Side-chain replacements in a minibinder against an SCP2 sterol-binding domain

The target is the SCP2 sterol-binding domain-containing protein from Candidatus Lokiarchaeota archaeon.

Target sequence: MDENLIKEVSKIMEGGMEGPEDILILNELFKQASSEIEDLKEELADINQFVGQMIISDKDFKWWVKMGDGVYDFNKGEAEDPSFTMSANWETMSGMMIGEIDGTSAYMSGDLQIEGDLQNTIAYGDYLGLVADILQEE

Starting binder sequence: MKFFKERARYFFLFIAIIALLAIRRRGGEESEEEYRRAVEYTEERLEKRGDYEMLRLFRRLLYQ

The two are predicted to dock like this:
Amino acid sequence: MDENLIKEVSKIMEGGMEGPEDILILNELFKQASSEIEDLKEELADINQFVGQMIISDKDFKWWVKMGDGVYDFNKGEAEDPSFTMSANWETMSGMMIGEIDGTSAYMSGDLQIEGDLQNTIAYGDYLGLVADILQEE
Amino acid sequence: MKFFKERARYFFLFIAIIALLAIRRRGGEESEEEYRRAVEYTEERLEKRGDYEMLRLFRRLLYQ
């Protein structure tokens, strides 16, 4: 994994997101970890592949994540046939990603909207949790 | 990257709870089976990680 990328992600998580492009920085680290760490490669091989679409509703910014069949991939933009879609404004999305906003409250208020395959949504959250857990190990 | 672990644990929990709430809002017979599978999957993954504190919290939030 790229040392400069690790430092950039650490800065984002400590100081907060400055803009939507920081999301791509986070995902680049997740992609590198997914290709390099054997436990993560094994986990991805056991997941049936899906694509999730994320949308920042008050900015012109979307990104997708493809996960499973041994792959973690992402890019800015719109996916053709996403399995699920998550949508929130920038304040809500960035706050949830750094742990400052309660996602459950955001969902109940309508600030966070989720549609589509909710099992794949859970699998996505589970995998990100596993990535974070492994990246923390010495 | 100590900050990742705590945030990721709560992130997974939040995603799981939100997905369950969304399944409940759909209604119908398919949503009930979908809900059961989602609960079972979430518990299974938390047990596999050995995160029994988060498993207990998950169950507490579900069964209040």

All structures and outcomes here are computed predictions, not laboratory measurements.

The first mutant is Lys5Arg+Phe14His, with both replacements in the binder's first helix. Predicted effect on affinity: beneficial. Lys5 lies against target Gln136 with a backbone hydrogen bond, whereas Arg5 touches Gln136 and forms a salt bridge with target Asp133. His14 settles against target Asp102 and Gly103, which Phe14 only grazes. Either the new charge pair or the smaller, more polar ring could be responsible. Both are carried forward into the parent sequence, the best design so far.

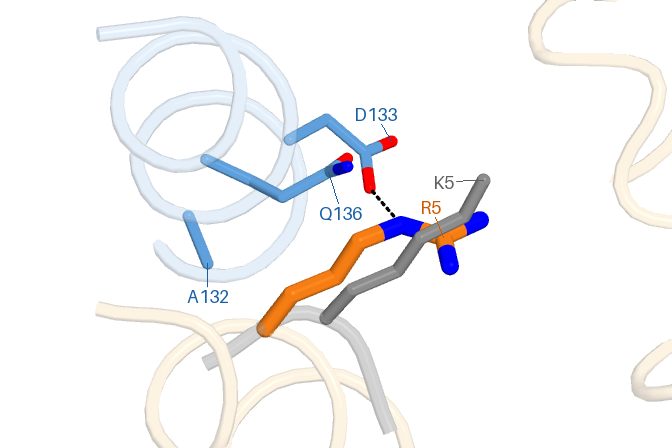
Lys5Arg near target Ala132, Asp133 and Gln136, with the old side chain gray, the new one orange and the target's residues blue. Each close-up shows one of several predicted models, with close polar atoms joined by dashes; the text goes by what most predictions agree on, which may be fewer bonds.

Tyr41Asn+Arg49His alters the binder's second helix. Seemingly, this mutant's predicted affinity is lower than that of the parent sequence. Tyr41 covers target Gln119, Ile122 and Ala123, while the shorter Asn41 makes no lasting contact. His49 reaches target Glu43 and Leu130 but gives up the arginine's salt bridge and backbone hydrogen bond to target Asp126. Both losses plausibly matter, and neither replacement is kept.

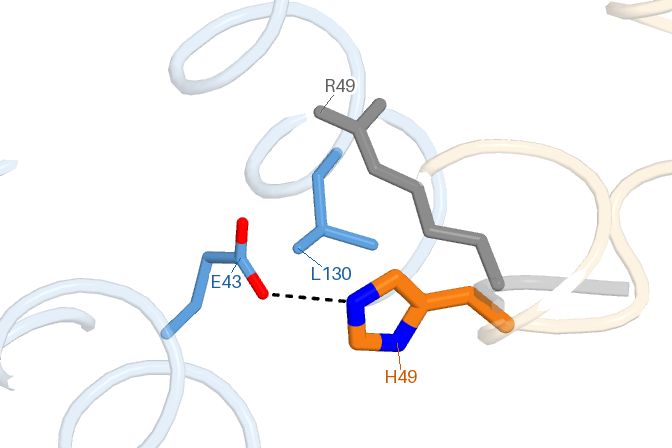
Arg49His near target Glu43 and Leu130, with the old binder laid onto the new pose.

If Arg5Asp+Ile23Val is tested, it is expected to come out behind the parent sequence. Val23, farther along the first helix, touches target Leu118 just as isoleucine does. Asp5, however, loses the salt bridge to target Asp133 and only brushes target Gln136. Reversing the charge near an acidic partner is the likelier cause, and the pair is dropped.

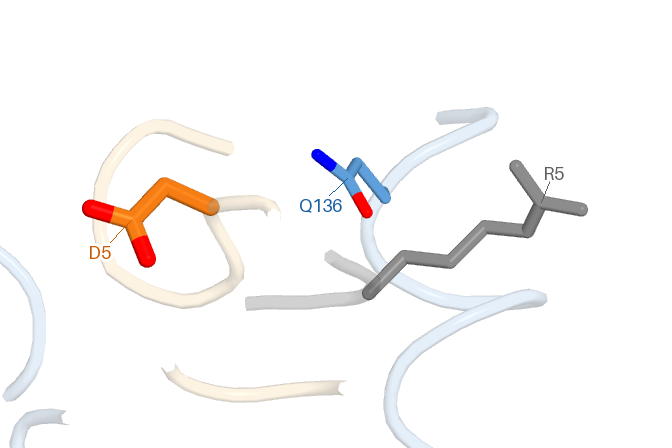
Arg5Asp near target Gln136, with the old binder superimposed on the new pose.

I'd call Arg7Lys+Ala22Pro a heavy loser for predicted binding. In the parent sequence, Arg7 rests on target Met13 and Ile98 and hydrogen bonds to their backbones, while Ala22 touches target Leu118. The mutant cannot be placed reliably on the target, so there are no new contacts to compare. Proline lacks the amide hydrogen that a helix relies on and may distort the first helix, though its effect is not isolated. Neither replacement stays.

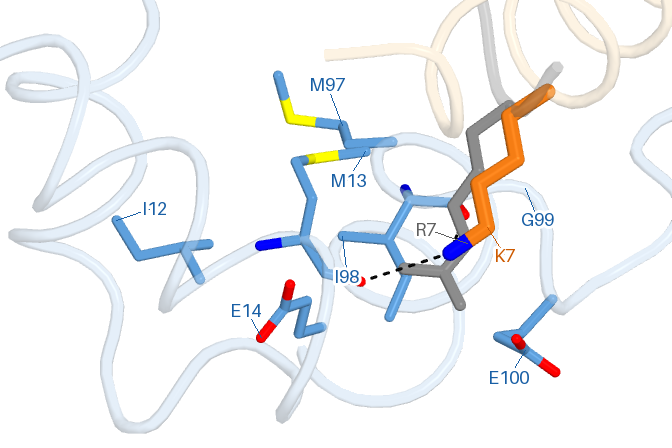
Arg7Lys with target Met13, Glu14, Met97 and Ile98 among the surrounding residues.

With Ala8Met in place, the binder is predicted to far outperform the parent sequence. Ala8, in the first helix, hardly reaches target Leu128, Gly129 and Ala132. Met8 extends to target Met13, Phe30, Leu128 and Ala132, and nearby binder Phe3 and Phe4 also gain contacts. The long, flexible side chain probably fills hydrophobic space that a methyl group leaves empty. Met8 joins the parent sequence.

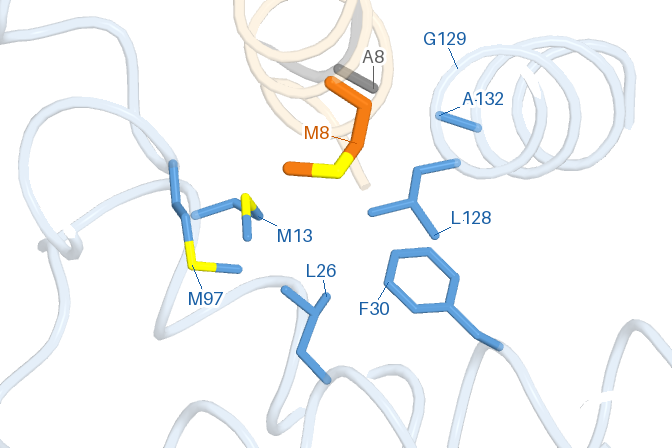
Ala8Met among target Met13, Phe30, Met97, Leu128 and Ala132.

Owing to Phe4Val, the modelled complex weakens sharply. Near the start of the first helix, Phe4 spans target Val9, Met13, Leu29, Phe30, Ala132 and Leu135. Of these, Val4 retains only Met13. Valine is also hydrophobic, but it appears too short for this patch, and its beta branching is less suited to a helix. The replacement is discarded.

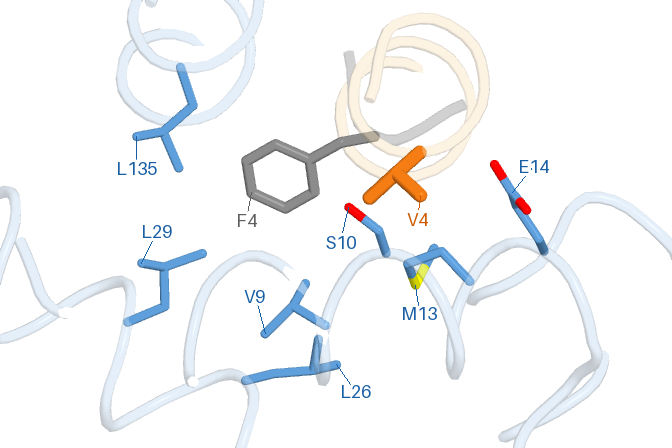
Phe4Val near target Val9, Met13, Leu29 and Leu135.

The next mutant is His14Ser+Ala16Val, midway along the first helix. Effect on affinity: essentially none expected. Ser14 loses the histidine's contact with target Asp102 and its hydrogen bond to the backbone of target Gly103. Val16 meets target Ile122 and Gly125, where alanine only skims Ile122. The loss and gain may cancel, or both may be unimportant. The parent sequence is unchanged.

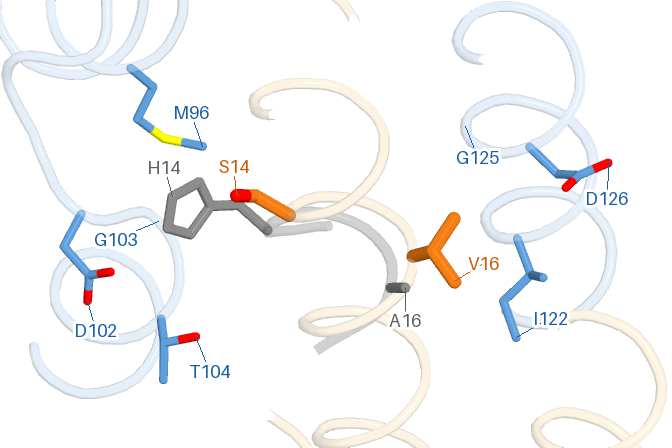
His14Ser+Ala16Val with target Asp102, Gly103, Ile122 and Gly125.

The Arg49Trp mutant seemingly has a much lower computed affinity than the parent sequence. From the second helix, Arg49 forms a salt bridge with target Asp126, hydrogen bonds to the backbones of target Asp126 and Gly129, and lies along target Leu130 and Asp133. Trp49 keeps only the Leu130 contact. A neutral ring apparently cannot stand in for a positive, hydrogen-donating group on this acidic surface, so Arg49 stays.

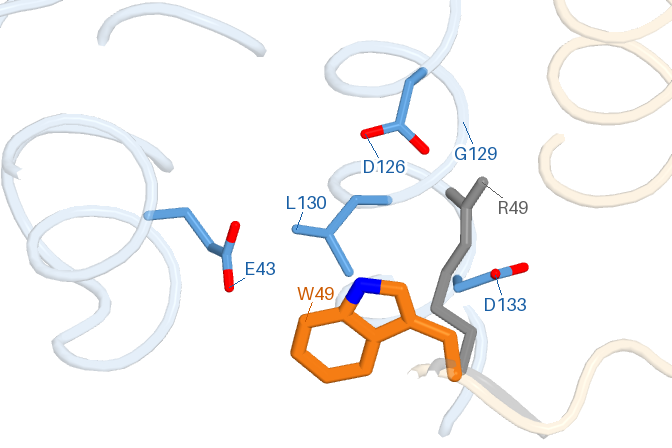
Arg49Trp near target Glu43, Asp126, Gly129, Leu130 and Asp133.

If Met8Ile+Arg49Ser is tested, the prediction is that it comes out far behind the parent sequence. Ile8 still touches target Leu128 and Ala132 but falls short of target Met13 and Phe30. Ser49 loses the arginine's salt bridge and hydrogen bonds, leaving only a faint contact with target Asp133. The previous mutant suggests that losing Arg49 could be enough to explain this, so the cost of isoleucine is uncertain. Both are dropped.

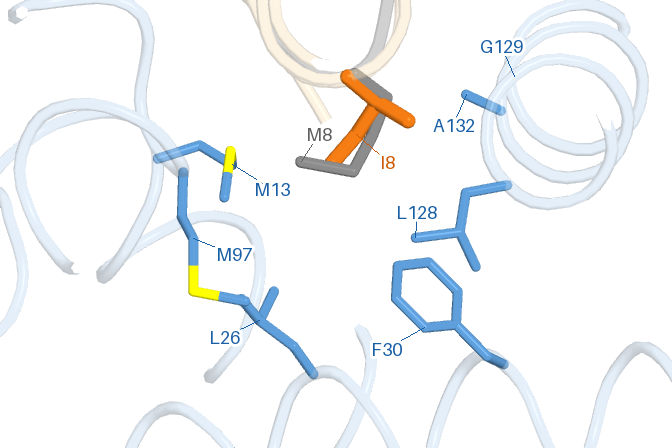
Met8Ile among target Met13, Phe30, Leu128 and Ala132.

I'd call Phe4Ala+Arg25Ser a loser by a wide margin for modelled binding. These replacements shorten side chains at opposite ends of the first helix. Ala4 only grazes target Met13 and Ala132 in the patch that phenylalanine covers, and Ser25 nearly lets go of target Tyr107. Lost hydrophobic burial at binder position 4 would agree with Phe4Val, though Ser25 may add to the cost. Neither is retained.

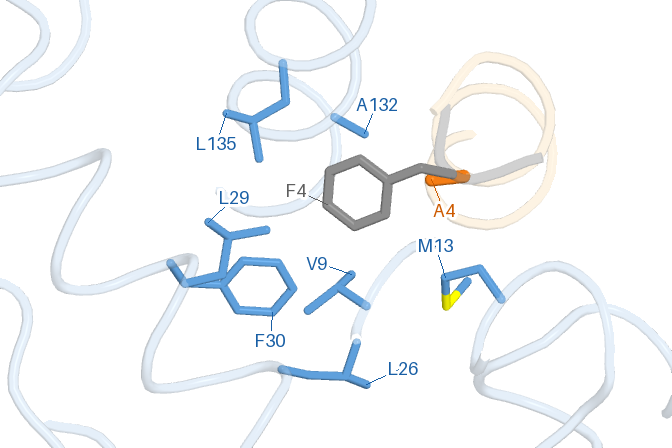
Phe4Ala near target Val9, Met13, Leu29, Phe30, Ala132 and Leu135.

With Met1Trp+Arg49Gln in place, the binder is expected to greatly underperform the parent sequence. In the binder's N-terminal loop, Trp1 keeps the methionine's contacts with target Ile6 and Ser10 and spreads onto target Val9, Leu29 and Leu135. Gln49, polar but uncharged, scarcely engages target Asp126. Whatever the tryptophan adds, it does not appear to make up for the missing arginine, and the mutant is set aside.

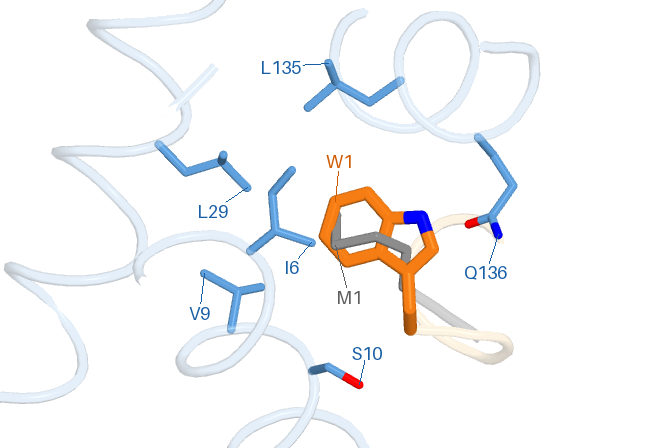
Met1Trp near target Ile6, Val9, Ser10, Leu29 and Leu135.

Owing to Phe4Leu+Arg7Ala, the complex is predicted to strengthen. Leu4 gives up target Leu29 and Leu135 but holds target Val9, Met13, Phe30 and Ala132, much more of the patch than valine or alanine manages. Ala7 still touches target Ile98, without the arginine's hydrogen bonds to the target backbone. Elsewhere, binder Met8, Phe11 and Ile18 pick up target Met97, Gly125 and Thr104, respectively. The replaced residues lose contacts, which does not explain the gain, although the helix may sit more comfortably with smaller side chains. Both replacements enter the parent sequence.

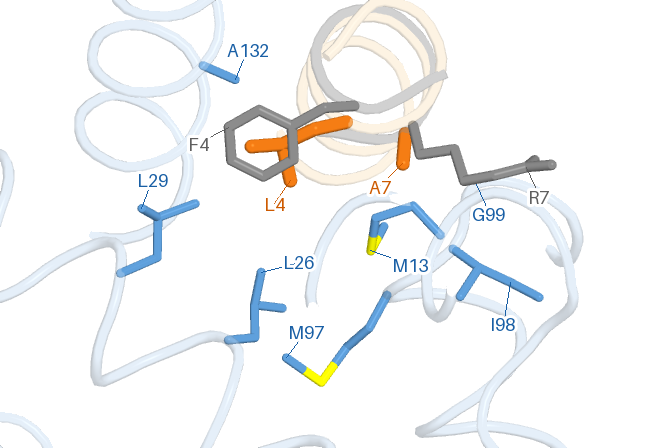
Phe4Leu+Arg7Ala with target Met13, Leu29, Met97, Ile98 and Ala132.

Next comes Phe12Tyr+Ala22Met, both in the first helix. Computed effect on affinity: detrimental. Tyr12 keeps the phenylalanine's contacts with target Gly125 and Asp126 and adds a hydrogen bond to Asp126. Met22 retains target Tyr107 and Leu118 and reaches target Ile114, but the alanine's backbone hydrogen bond to Tyr107 disappears. Binder Ile18 also loses target Gly103 and Leu112. Crowding is possible, but this mutant alone cannot assign the cost to either replacement. Neither is kept.

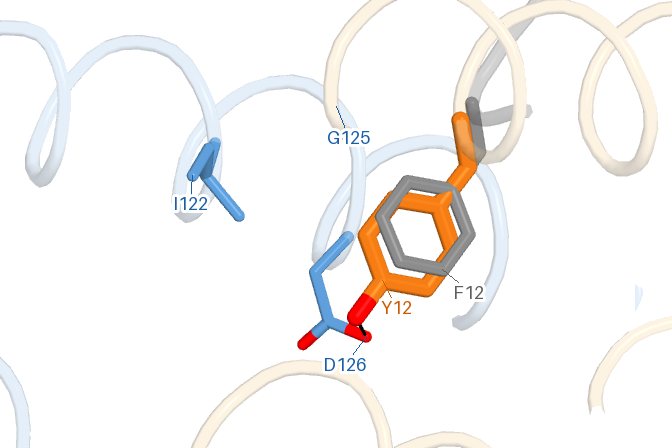
Phe12Tyr, from the double mutant, near target Ile122, Gly125 and Asp126.

With Phe12Tyr alone, predicted affinity is seemingly lower than that of the parent sequence. The ring again lies on target Gly125 and Asp126 and gains the hydrogen bond, so the contacts do not explain the decline. One possibility is that stripping water from the hydroxyl costs more than the bond returns. Tyrosine could therefore account for the previous result without any harm from Met22. Phe12 remains.

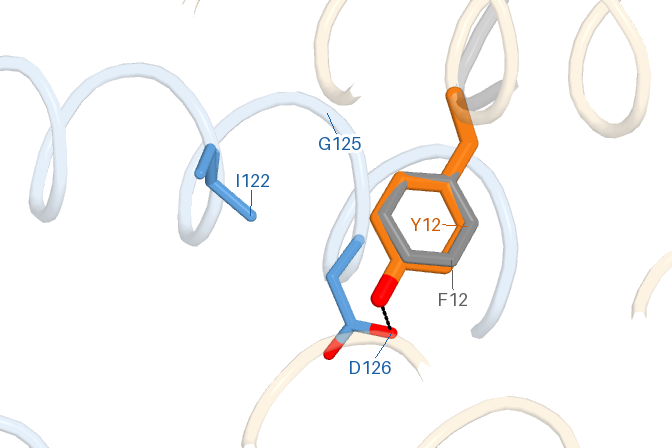
Phe12Tyr on its own near target Ile122, Gly125 and Asp126.

If Lys2Asp+Arg5Gly is tested, it is predicted to finish far behind the parent sequence. At the start of the first helix, Asp2 makes firmer contact with target Gln136 than lysine does. Gly5, though, loses target Ala132 and the salt bridge to target Asp133. That loss echoes Arg5Asp, and glycine may also loosen the helix, although a cost from Asp2 cannot be excluded. The pair is discarded.

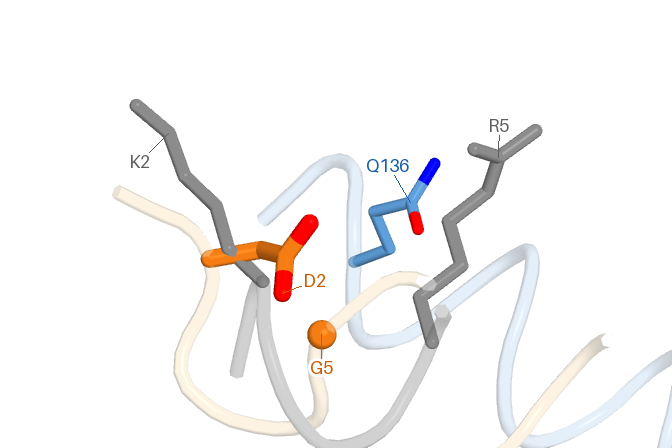
Lys2Asp+Arg5Gly near target Gln136, with the old binder laid onto the new pose.

I'd call Phe12Tyr+Arg49Trp a major loser for expected binding. Here Tyr12 shifts off target Asp126 to lie against target Tyr124, Gly125, Leu128 and Gly129. Trp49 hydrogen bonds to target Glu43 and touches target Asp126 and Leu130, but cannot supply the arginine's salt bridge. Each replacement is unfavorable alone, and combining them rescues neither, so the parent sequence stands.

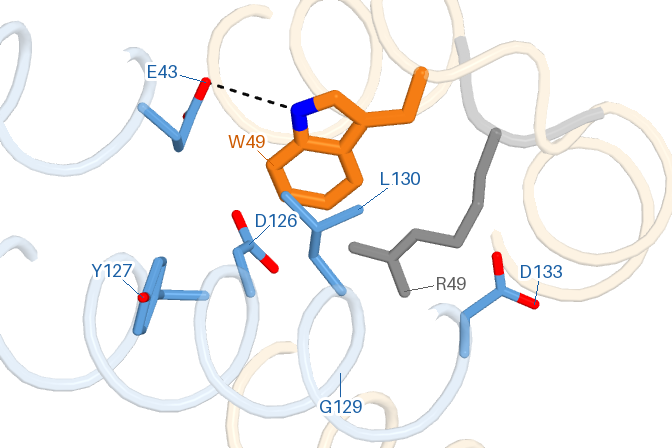
Arg49Trp near target Glu43, Asp126, Tyr127, Leu130 and Asp133.

With Glu44Arg+Arg49Trp in the second helix, the binder is predicted to fall far short of the parent sequence. Binder position 44 has no stable contact with the target as either glutamate or arginine. Trp49 again finds target Glu43 while losing target Asp126, and binder Arg5 loses its salt bridge to target Asp133. A positive charge at position 44 apparently cannot substitute for the one at position 49. Neither replacement is kept.

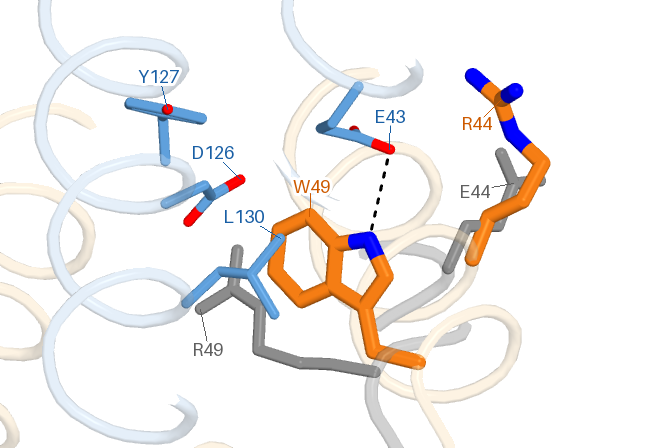
Glu44Arg+Arg49Trp with target Glu43, Asp126, Tyr127 and Leu130, the old binder superimposed on the new pose.

The best design overall is Phe4Leu+Lys5Arg+Arg7Ala+Ala8Met+Phe14His. It is predicted to bind far better than the starting binder, and its interface is modelled with confidence.

Final binder sequence: MKFLREAMRYFFLHIAIIALLAIRRRGGEESEEEYRRAVEYTEERLEKRGDYEMLRLFRRLLYQ

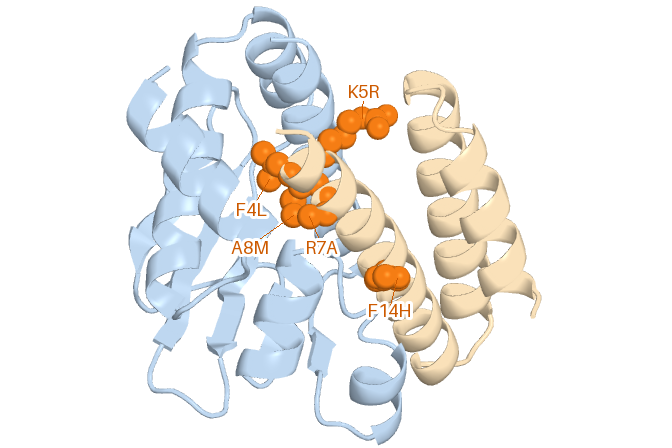
The whole final complex, with the target pale blue, the binder pale orange and the side chains that differ from the start as orange spheres.

The predictions favor a binder that lays a hydrophobic helix face along this target and flanks it with well-placed arginines. Binder position 8 does best with a long nonpolar side chain reaching target Met97, Leu128 and Ala132, and methionine there is the only gain traced to a single replacement. Position 4 needs the reach of leucine or phenylalanine to cover target Val9, Met13 and Phe30. Binder Phe11, Ile15 and Ile18 continue this face toward target Met96 and Tyr107, though their importance is inferred from contacts alone. Ala7 and His14 are compatible with the best design, but neither is shown to be necessary.

On the acidic side, the predictions favor binder Arg49 against target Asp126, which binder Tyr41 and Arg45 also engage. On the evidence of paired replacements, they also favor Arg5 against target Asp133. They disfavor removing either Arg49 or Arg5, shrinking position 4 to valine or alanine, adding a hydroxyl to Phe12 and, probably, putting proline in the first helix. An extra contact or hydrogen bond does not by itself mean stronger predicted binding.